# Mutating an antibody Fv against a GNAT family acetyltransferase

The antibody covered a patch of strands and adjoining loops on a GNAT family acetyltransferase from Gammaproteobacteria, a surface mixing aromatic, aliphatic and charged side chains. All structures and outcomes described here were computed, not measured.

Target sequence: MNIEYRFIDVETDYETCYEFRKDAYFCSFATYQGFETFIEGYKERLLERIHHPDWFYFHLWYGGRIIGQLEFRCFSTLKKTGYLHLIYLAAEYRGMGLAGELERFIAGRLMEKGCQYCLLSVSRSNQRTLIHYAKFGWHYDSPNPKHDTTDFYLRVLSE

Starting Fv: VH: QVQLQQSGAELVKPGASVKLSCKASGYTNPTFFFHWVKQRPGQGLEWIGEILLLGGVTNYNQIFEGKATLTVDKSSTTAYLQLSSLTSEDSAVYYCARTASVTSPMAYWGQGTSVTVSS VL: DIVMTQSPSSLTVTAGEKVTMTCKSSQSLYDEEVDLDLLTWYQQIPGQPPKLLIYWASKRASGVPDRFTGSGSGTDFTLTISSVQAEDLAVYYCQNGLSTPLTFGVGTKLELK

Structure prediction before any mutation:
């Protein structure tokens, strides 16, 4: 499969971003309860951040369609650590072996910015996702003090 | 119980090098830093640098670049501090410390290793 | 580099008195990802290694007595000892936990007389 990574065009494609976030939310929590609060201000944050050199917002394109979305950033001050906010594939493109390519793309972009590590937060009940992260070199770190149902996982980007 | 055991006192001549060790027991997961801290007699604490057990990635205080080298042996969960081109300014107690996780503070401290540089 | 400024340099107090000391960072130590101020306090009794006292500005480490309280946010932090005891004779250090180098303050020395 030949995936094209394009910066998100928020003005044209925001509705796709919204729907992907909504599906990702359900995949993580098995409910839409709380999503309206979660997504509040999302468009405004995208518009503000899309021009920032340390924020990365990509749509994945295949066959003229948007099939996924990446949101991540590099912290220049916090121990050279990146943060993965979203790694998303539309349901029909899951289980096709694309995850490894996405992990390498994210790591490559963060390392170009000088990051050495990456953190993510994931629901401890999302067992399929946890198995997948373990496969790609993510290690359990600690409970997330901000969100009590999630845990931090760490990846060393050069590995 | 996490415990840190540091190597013994060193009496060395100017211009030499010394390699200090810090062995951790009670290991759980590899997502923690070893840190090294210098303290000269009657003075405060100076952060030398850190090394992540997972992957061996280092960060140094720039004033110790060229002076200090941090390494780790994952199989024995042991961190090393090498000090090169020793001078009297390097005479100090050197502490190792360890975090519980990447984002947590230096919760566990070794007993310190005294280094004396004399002619 | 984040500069950590502690005040006063030393305190002499009578046992049972309340003690307050301050730590000011040259930059905010607030981390949005964890919603915490990454300021750490250590106690160093003469002849001993430093001991973790307070982390995340206000959380007491395991085994630390209730008389020790950390407070503050952003750039301004305070360590309070509500009723000083003889075993509290030590130097107290604050440390930046946000970004490397993880700098220490010069310390506040607590003496009992």

Numbering runs sequentially along each chain, without an antibody scheme. Binder residues are marked VH or VL, and all others belong to the target.

Initially, the VH loops lay over Y117, H139, D141, L154 and V156, while the first VL loop reached R73, Y83, P145, K146 and F152. Each mutant was built on and compared with the incumbent, the best design up to that point.

## 1. VH V102->I

Predicted binding was far stronger with VH V102->I. In CDR-H3, valine had rested against D141 and L154. Isoleucine kept the backbone hydrogen bond to D141 and the L154 contact, and also reached L78, K79, T81, Y117 and L119, suggesting that a longer side chain filled the site better.

Elsewhere, VH N59 gained a hydrogen bond to Q116 and VL L98 engaged T77 and the K79 backbone, while VH T31 lost its bond to D141. This mutant became the incumbent.

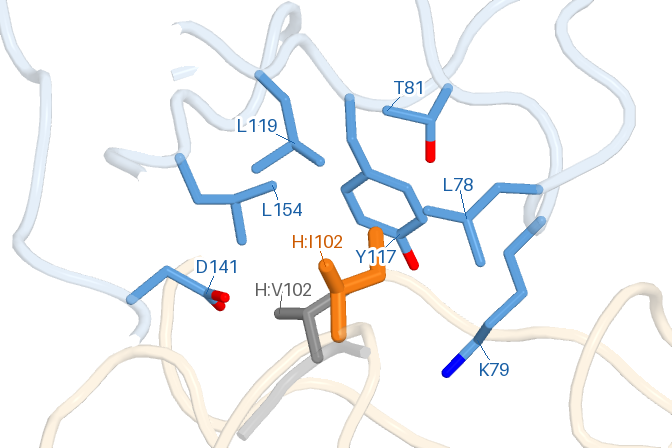
VH V102->I among L78, K79, T81, Y117, L119, D141 and L154, with the old side chain gray, the new one orange and target residues blue. Only one of the repeated predictions is pictured each time, with dashes for its possible hydrogen bonds; only those that persist from model to model count as bonds in the text.

## 2. VH A100->H

VH A100->H left predicted affinity about the same. Like alanine, histidine only grazed D141, so the ring added no packing, and VH T31 lost its hydrogen bond to the Y140 backbone. The mutation was not kept.

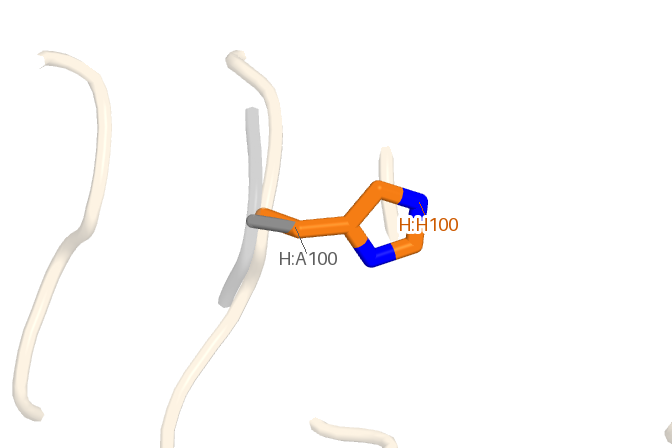
VH A100->H, with no target residue near enough to draw.

## 3. VH T103->A

The calculation disfavored VH T103->A. This CDR-H3 threonine had lightly brushed L78 and S142, whereas alanine made no lasting contact. Those marginal contacts may have mattered, or threonine may have supported the loop's shape. It was retained.

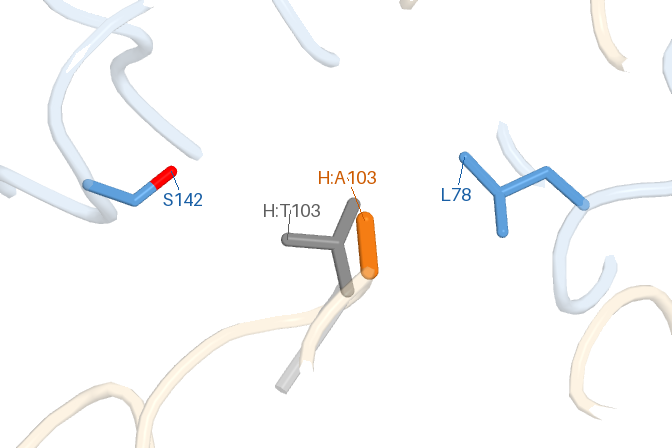
VH T103->A beside L78 and S142.

## 4. VH E50->T + VH S101->L

The pair VH E50->T + VH S101->L was predicted to destabilize the complex greatly and was discarded. The glutamate had formed a salt bridge with K79, and the serine had sat against D141. The mutant could not be placed reliably on the target, leaving its contacts unknown. Removing a charge pair or pushing a greasy side chain toward an aspartate could each have been costly, but neither was tested alone.

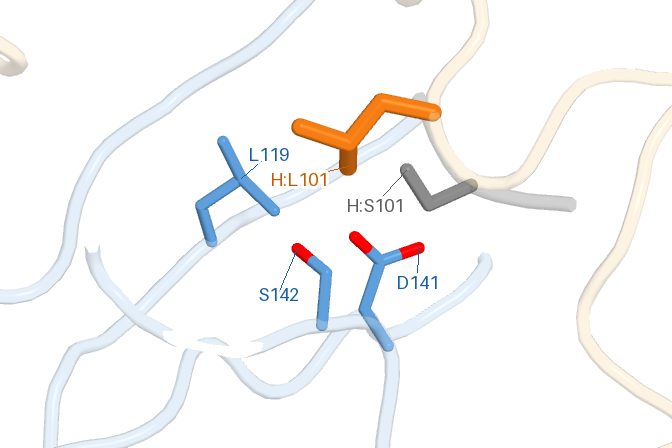
VH S101->L near L119, D141 and S142.

## 5. VL L98->E

With VL L98->E, the modelled interface deteriorated sharply. The CDR-L3 leucine had leaned on T77 and shared a backbone hydrogen bond with K79, and glutamate did neither. VH I102 also lost K79 and T81, and VH N59 lost Q116.

New VH contacts with D141 and F152 did not compensate. A charged side chain here apparently loosened the hold on the whole target loop, so leucine stayed.

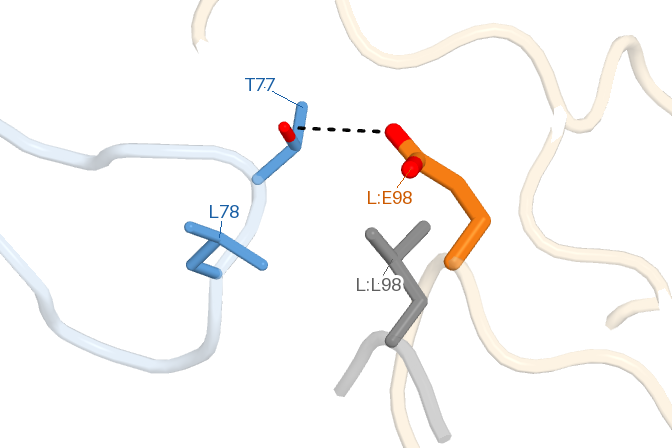
VL L98->E next to T77 and L78.

## 6. VL E33->D

Predicted affinity was lower for VL E33->D. In CDR-L1, both acids packed against R73 and Y83, formed a salt bridge with R73 and hydrogen-bonded to H85. The contacts therefore did not explain the loss, although the shorter aspartate may have made them with poorer geometry. The incumbent stood.

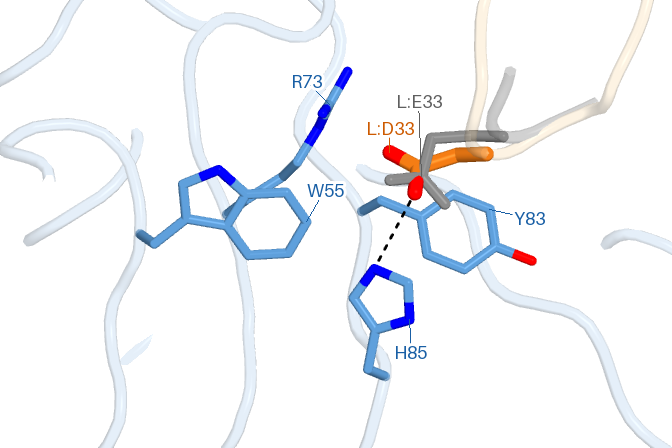
VL E33->D with W55, R73, Y83 and H85.

## 7. VH L54->Y + VL L38->Y

Combining VH L54->Y + VL L38->Y made predicted binding much weaker. In CDR-H2, leucine had covered H139 and V156, but tyrosine found no stable partner. In CDR-L1, the other tyrosine turned a glancing contact with L78 into packing.

VH T103 gained a hydrogen bond to S142, but VH T31, VH L52 and VH I102 lost contacts with Y140, Y117 and T81, respectively. This pattern suggested a disturbed VH footprint, though blame could not be assigned to either mutation. Both were dropped.

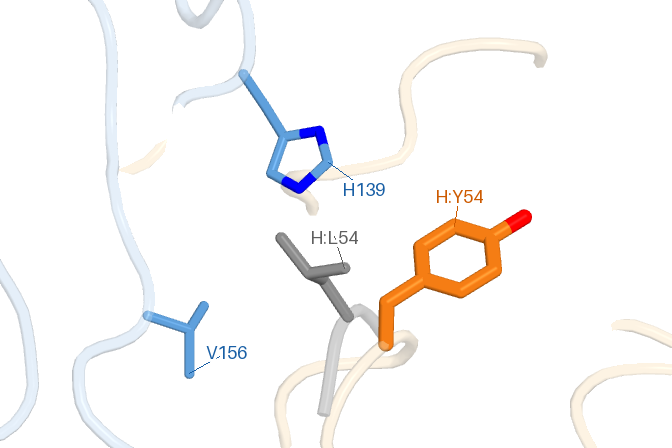
VH L54->Y near H139 and V156.

## 8. VL V34->I

VL V34->I was predicted to destabilize the complex. Isoleucine preserved this CDR-L1 valine's contact with F152 and added Y83, so no lost contact accounted for the result. The extra bulk may have fitted awkwardly between the aromatic rings. Valine remained.

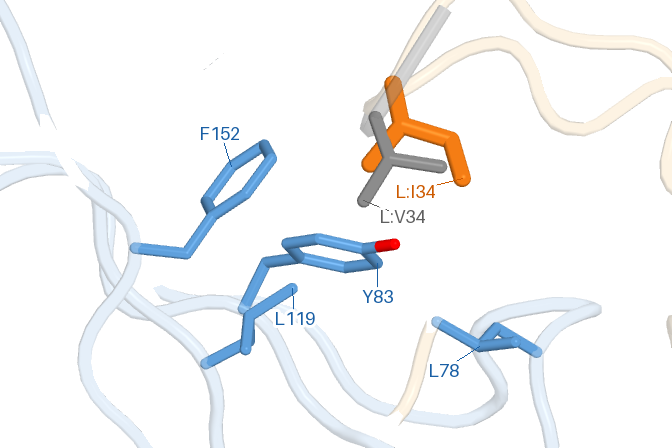
VL V34->I amid L78, Y83, L119 and F152.

## 9. VL L38->F + VL T100->Y

With VL L38->F + VL T100->Y, the modelled interface improved. Phenylalanine settled against L78, which leucine had only skimmed. In CDR-L3, tyrosine lay against K79 and K80, where threonine had made no persistent contact. VH I102 gained a backbone hydrogen bond to K79, while VH E50 lost its salt bridge to that lysine.

Aromatic rings can cover both leucine and the hydrocarbon stems of lysines, which plausibly explained the gain. Neither mutation could be credited separately, and both entered the new incumbent.

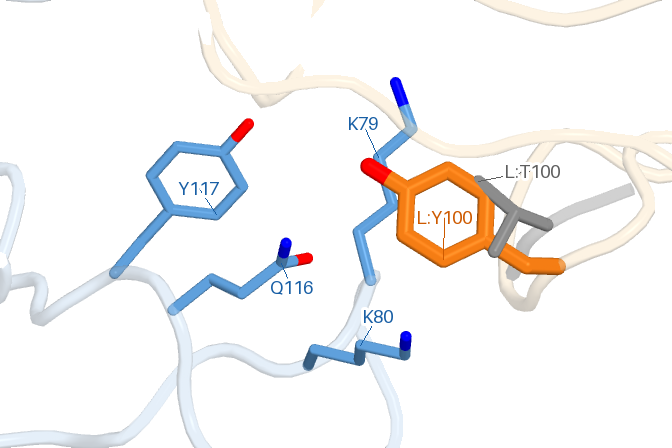
VL T100->Y alongside K79, K80, Q116 and Y117.

## 10. VH A107->Q

The calculation was essentially indifferent to VH A107->Q. Neither residue at this CDR-H3 position engaged the target steadily, so the added amide had no evident partner there. The incumbent was unchanged.

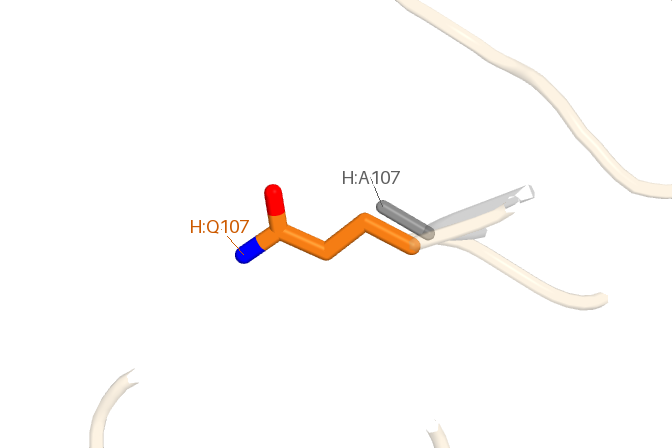
VH A107->Q, with no target residue within drawing range.

## 11. VH T103->Y

Predicted affinity was far lower after VH T103->Y. Threonine had sat at the edge of L78, D141 and S142, whereas tyrosine pressed against L78, L119 and F152 and hydrogen-bonded to Y83.

CDR-L1 gained packing on L78, F75 and H85, but VL D31 lost its hydrogen bond to T77 and VL L36 lost P145. The ring may have crowded the interface, a reminder that added contacts need not mean a better fit. It was rejected.

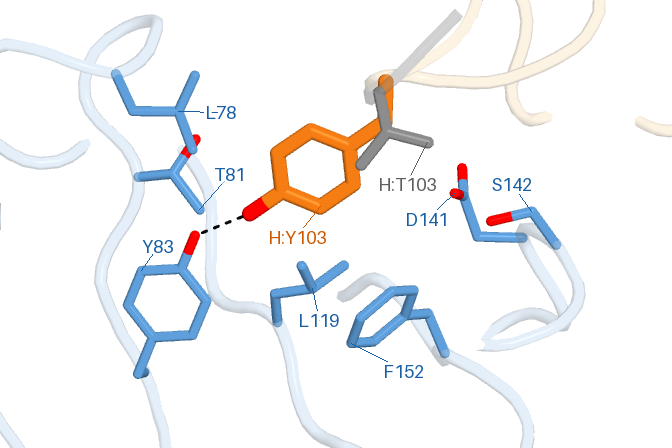
VH T103->Y surrounded by L78, Y83, L119, D141, S142 and F152.

## 12. VH F32->L

VH F32->L made no appreciable difference to predicted binding. Neither side chain at this CDR-H1 position held a target contact. VH E50 recovered its salt bridge with K79 and VL E33 packed against R73, without evident benefit. Phenylalanine stayed.

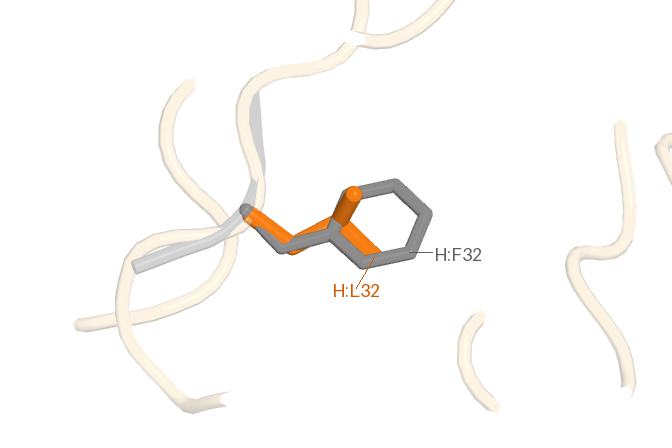
VH F32->L, with no target residue close enough to show.

## 13. VH G55->L

The modelled interface was about as good with VH G55->L. In CDR-H2, glycine had scarcely reached E159, while leucine contacted both E159 and V156. Neighbouring VH L54 lost V156, however, so one leucine may simply have taken over from the other. The mutation was set aside.

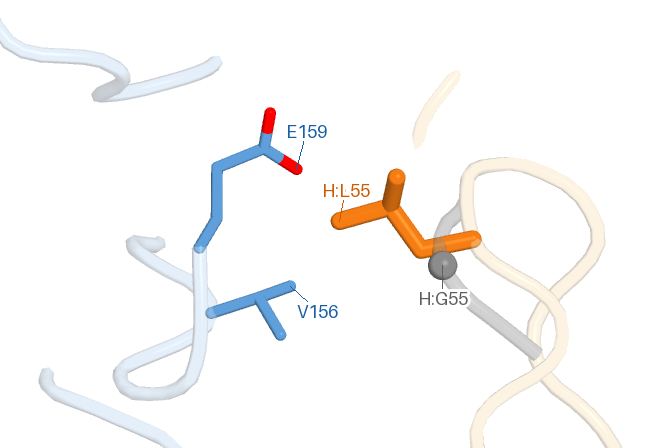
VH G55->L by V156 and E159.

## 14. VH I102->R

Predicted affinity held roughly level with VH I102->R. Arginine preserved isoleucine's packing and its backbone hydrogen bonds to K79 and D141, and added L78. It also brought a positive charge close to K79, and VH L54 lost V156. Its long hydrocarbon stem probably stood in for isoleucine, with repulsion perhaps offsetting any gain. Isoleucine was kept.

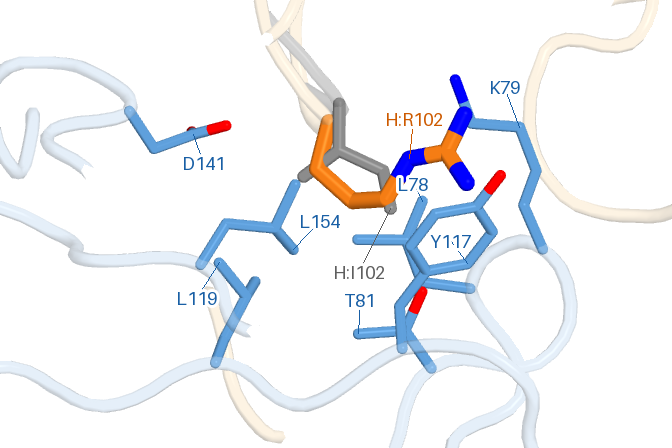
VH I102->R among L78, K79, T81, Y117, L119, D141 and L154.

## 15. VL S99->R

VL S99->R was neither favored nor disfavored by the calculation. The CDR-L3 serine had made faint contact with T77 and K79, while arginine rested on T77 and hydrogen-bonded to the S76 backbone. VH N29 also gained a bond to the Y140 backbone, and VL E33 packed against R73. The contacts did not reveal why this brought no advantage, and serine remained.

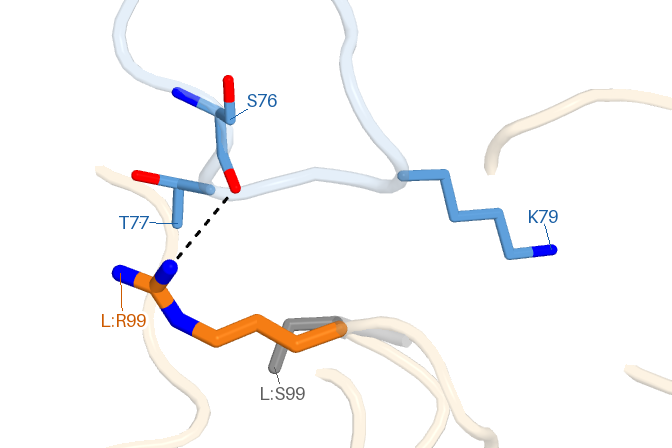
VL S99->R near S76, T77 and K79.

## The resulting design

The best design overall was mutant 9, carrying VH V102->I + VL L38->F + VL T100->Y. Its predicted binding was far stronger than the starting Fv's, and its interface was modelled with confidence.

Final Fv: VH: QVQLQQSGAELVKPGASVKLSCKASGYTNPTFFFHWVKQRPGQGLEWIGEILLLGGVTNYNQIFEGKATLTVDKSSTTAYLQLSSLTSEDSAVYYCARTASITSPMAYWGQGTSVTVSS VL: DIVMTQSPSSLTVTAGEKVTMTCKSSQSLYDEEVDLDFLTWYQQIPGQPPKLLIYWASKRASGVPDRFTGSGSGTDFTLTISSVQAEDLAVYYCQNGLSYPLTFGVGTKLELK

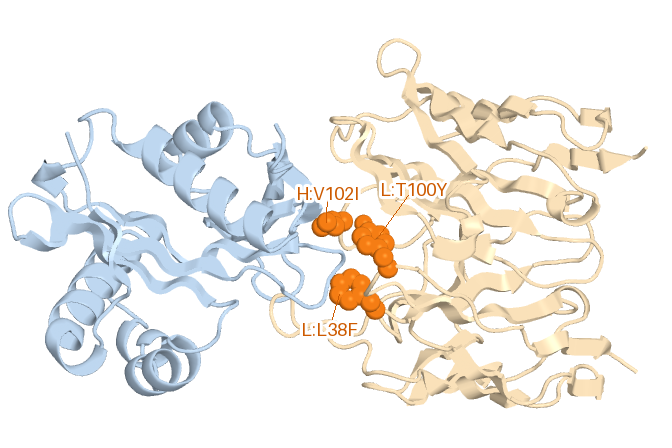
The whole final complex, with the target pale blue, the binder pale orange and side chains that differ from the start as orange spheres.

## What this target wants from a binder

The predictions favored a side chain at VH 102 long enough to reach K79, T81, Y117 and L119 while its backbone bonded to D141. Isoleucine and arginine served about equally. They also favored covering the target loop from T77 to K80 with leucine at VL 98 and the aromatic pair VL F38 and VL Y100.

Around that core, the calculation preferred glutamate to aspartate at VL 33, facing R73 and H85, and valine to isoleucine at VL 34, against F152. At VH 103 it preferred threonine to both a smaller and a much larger residue.

The clearest changes to avoid were an acid at VL 98 and a bulky ring at VH 103. VH E50->T + VH S101->L and VH L54->Y + VL L38->Y were also strongly disfavored, though only tested as pairs. The mutations tried at VH 32, VH 55, VH 100, VH 107 and VL 99 offered no predicted gain, even when they added contacts.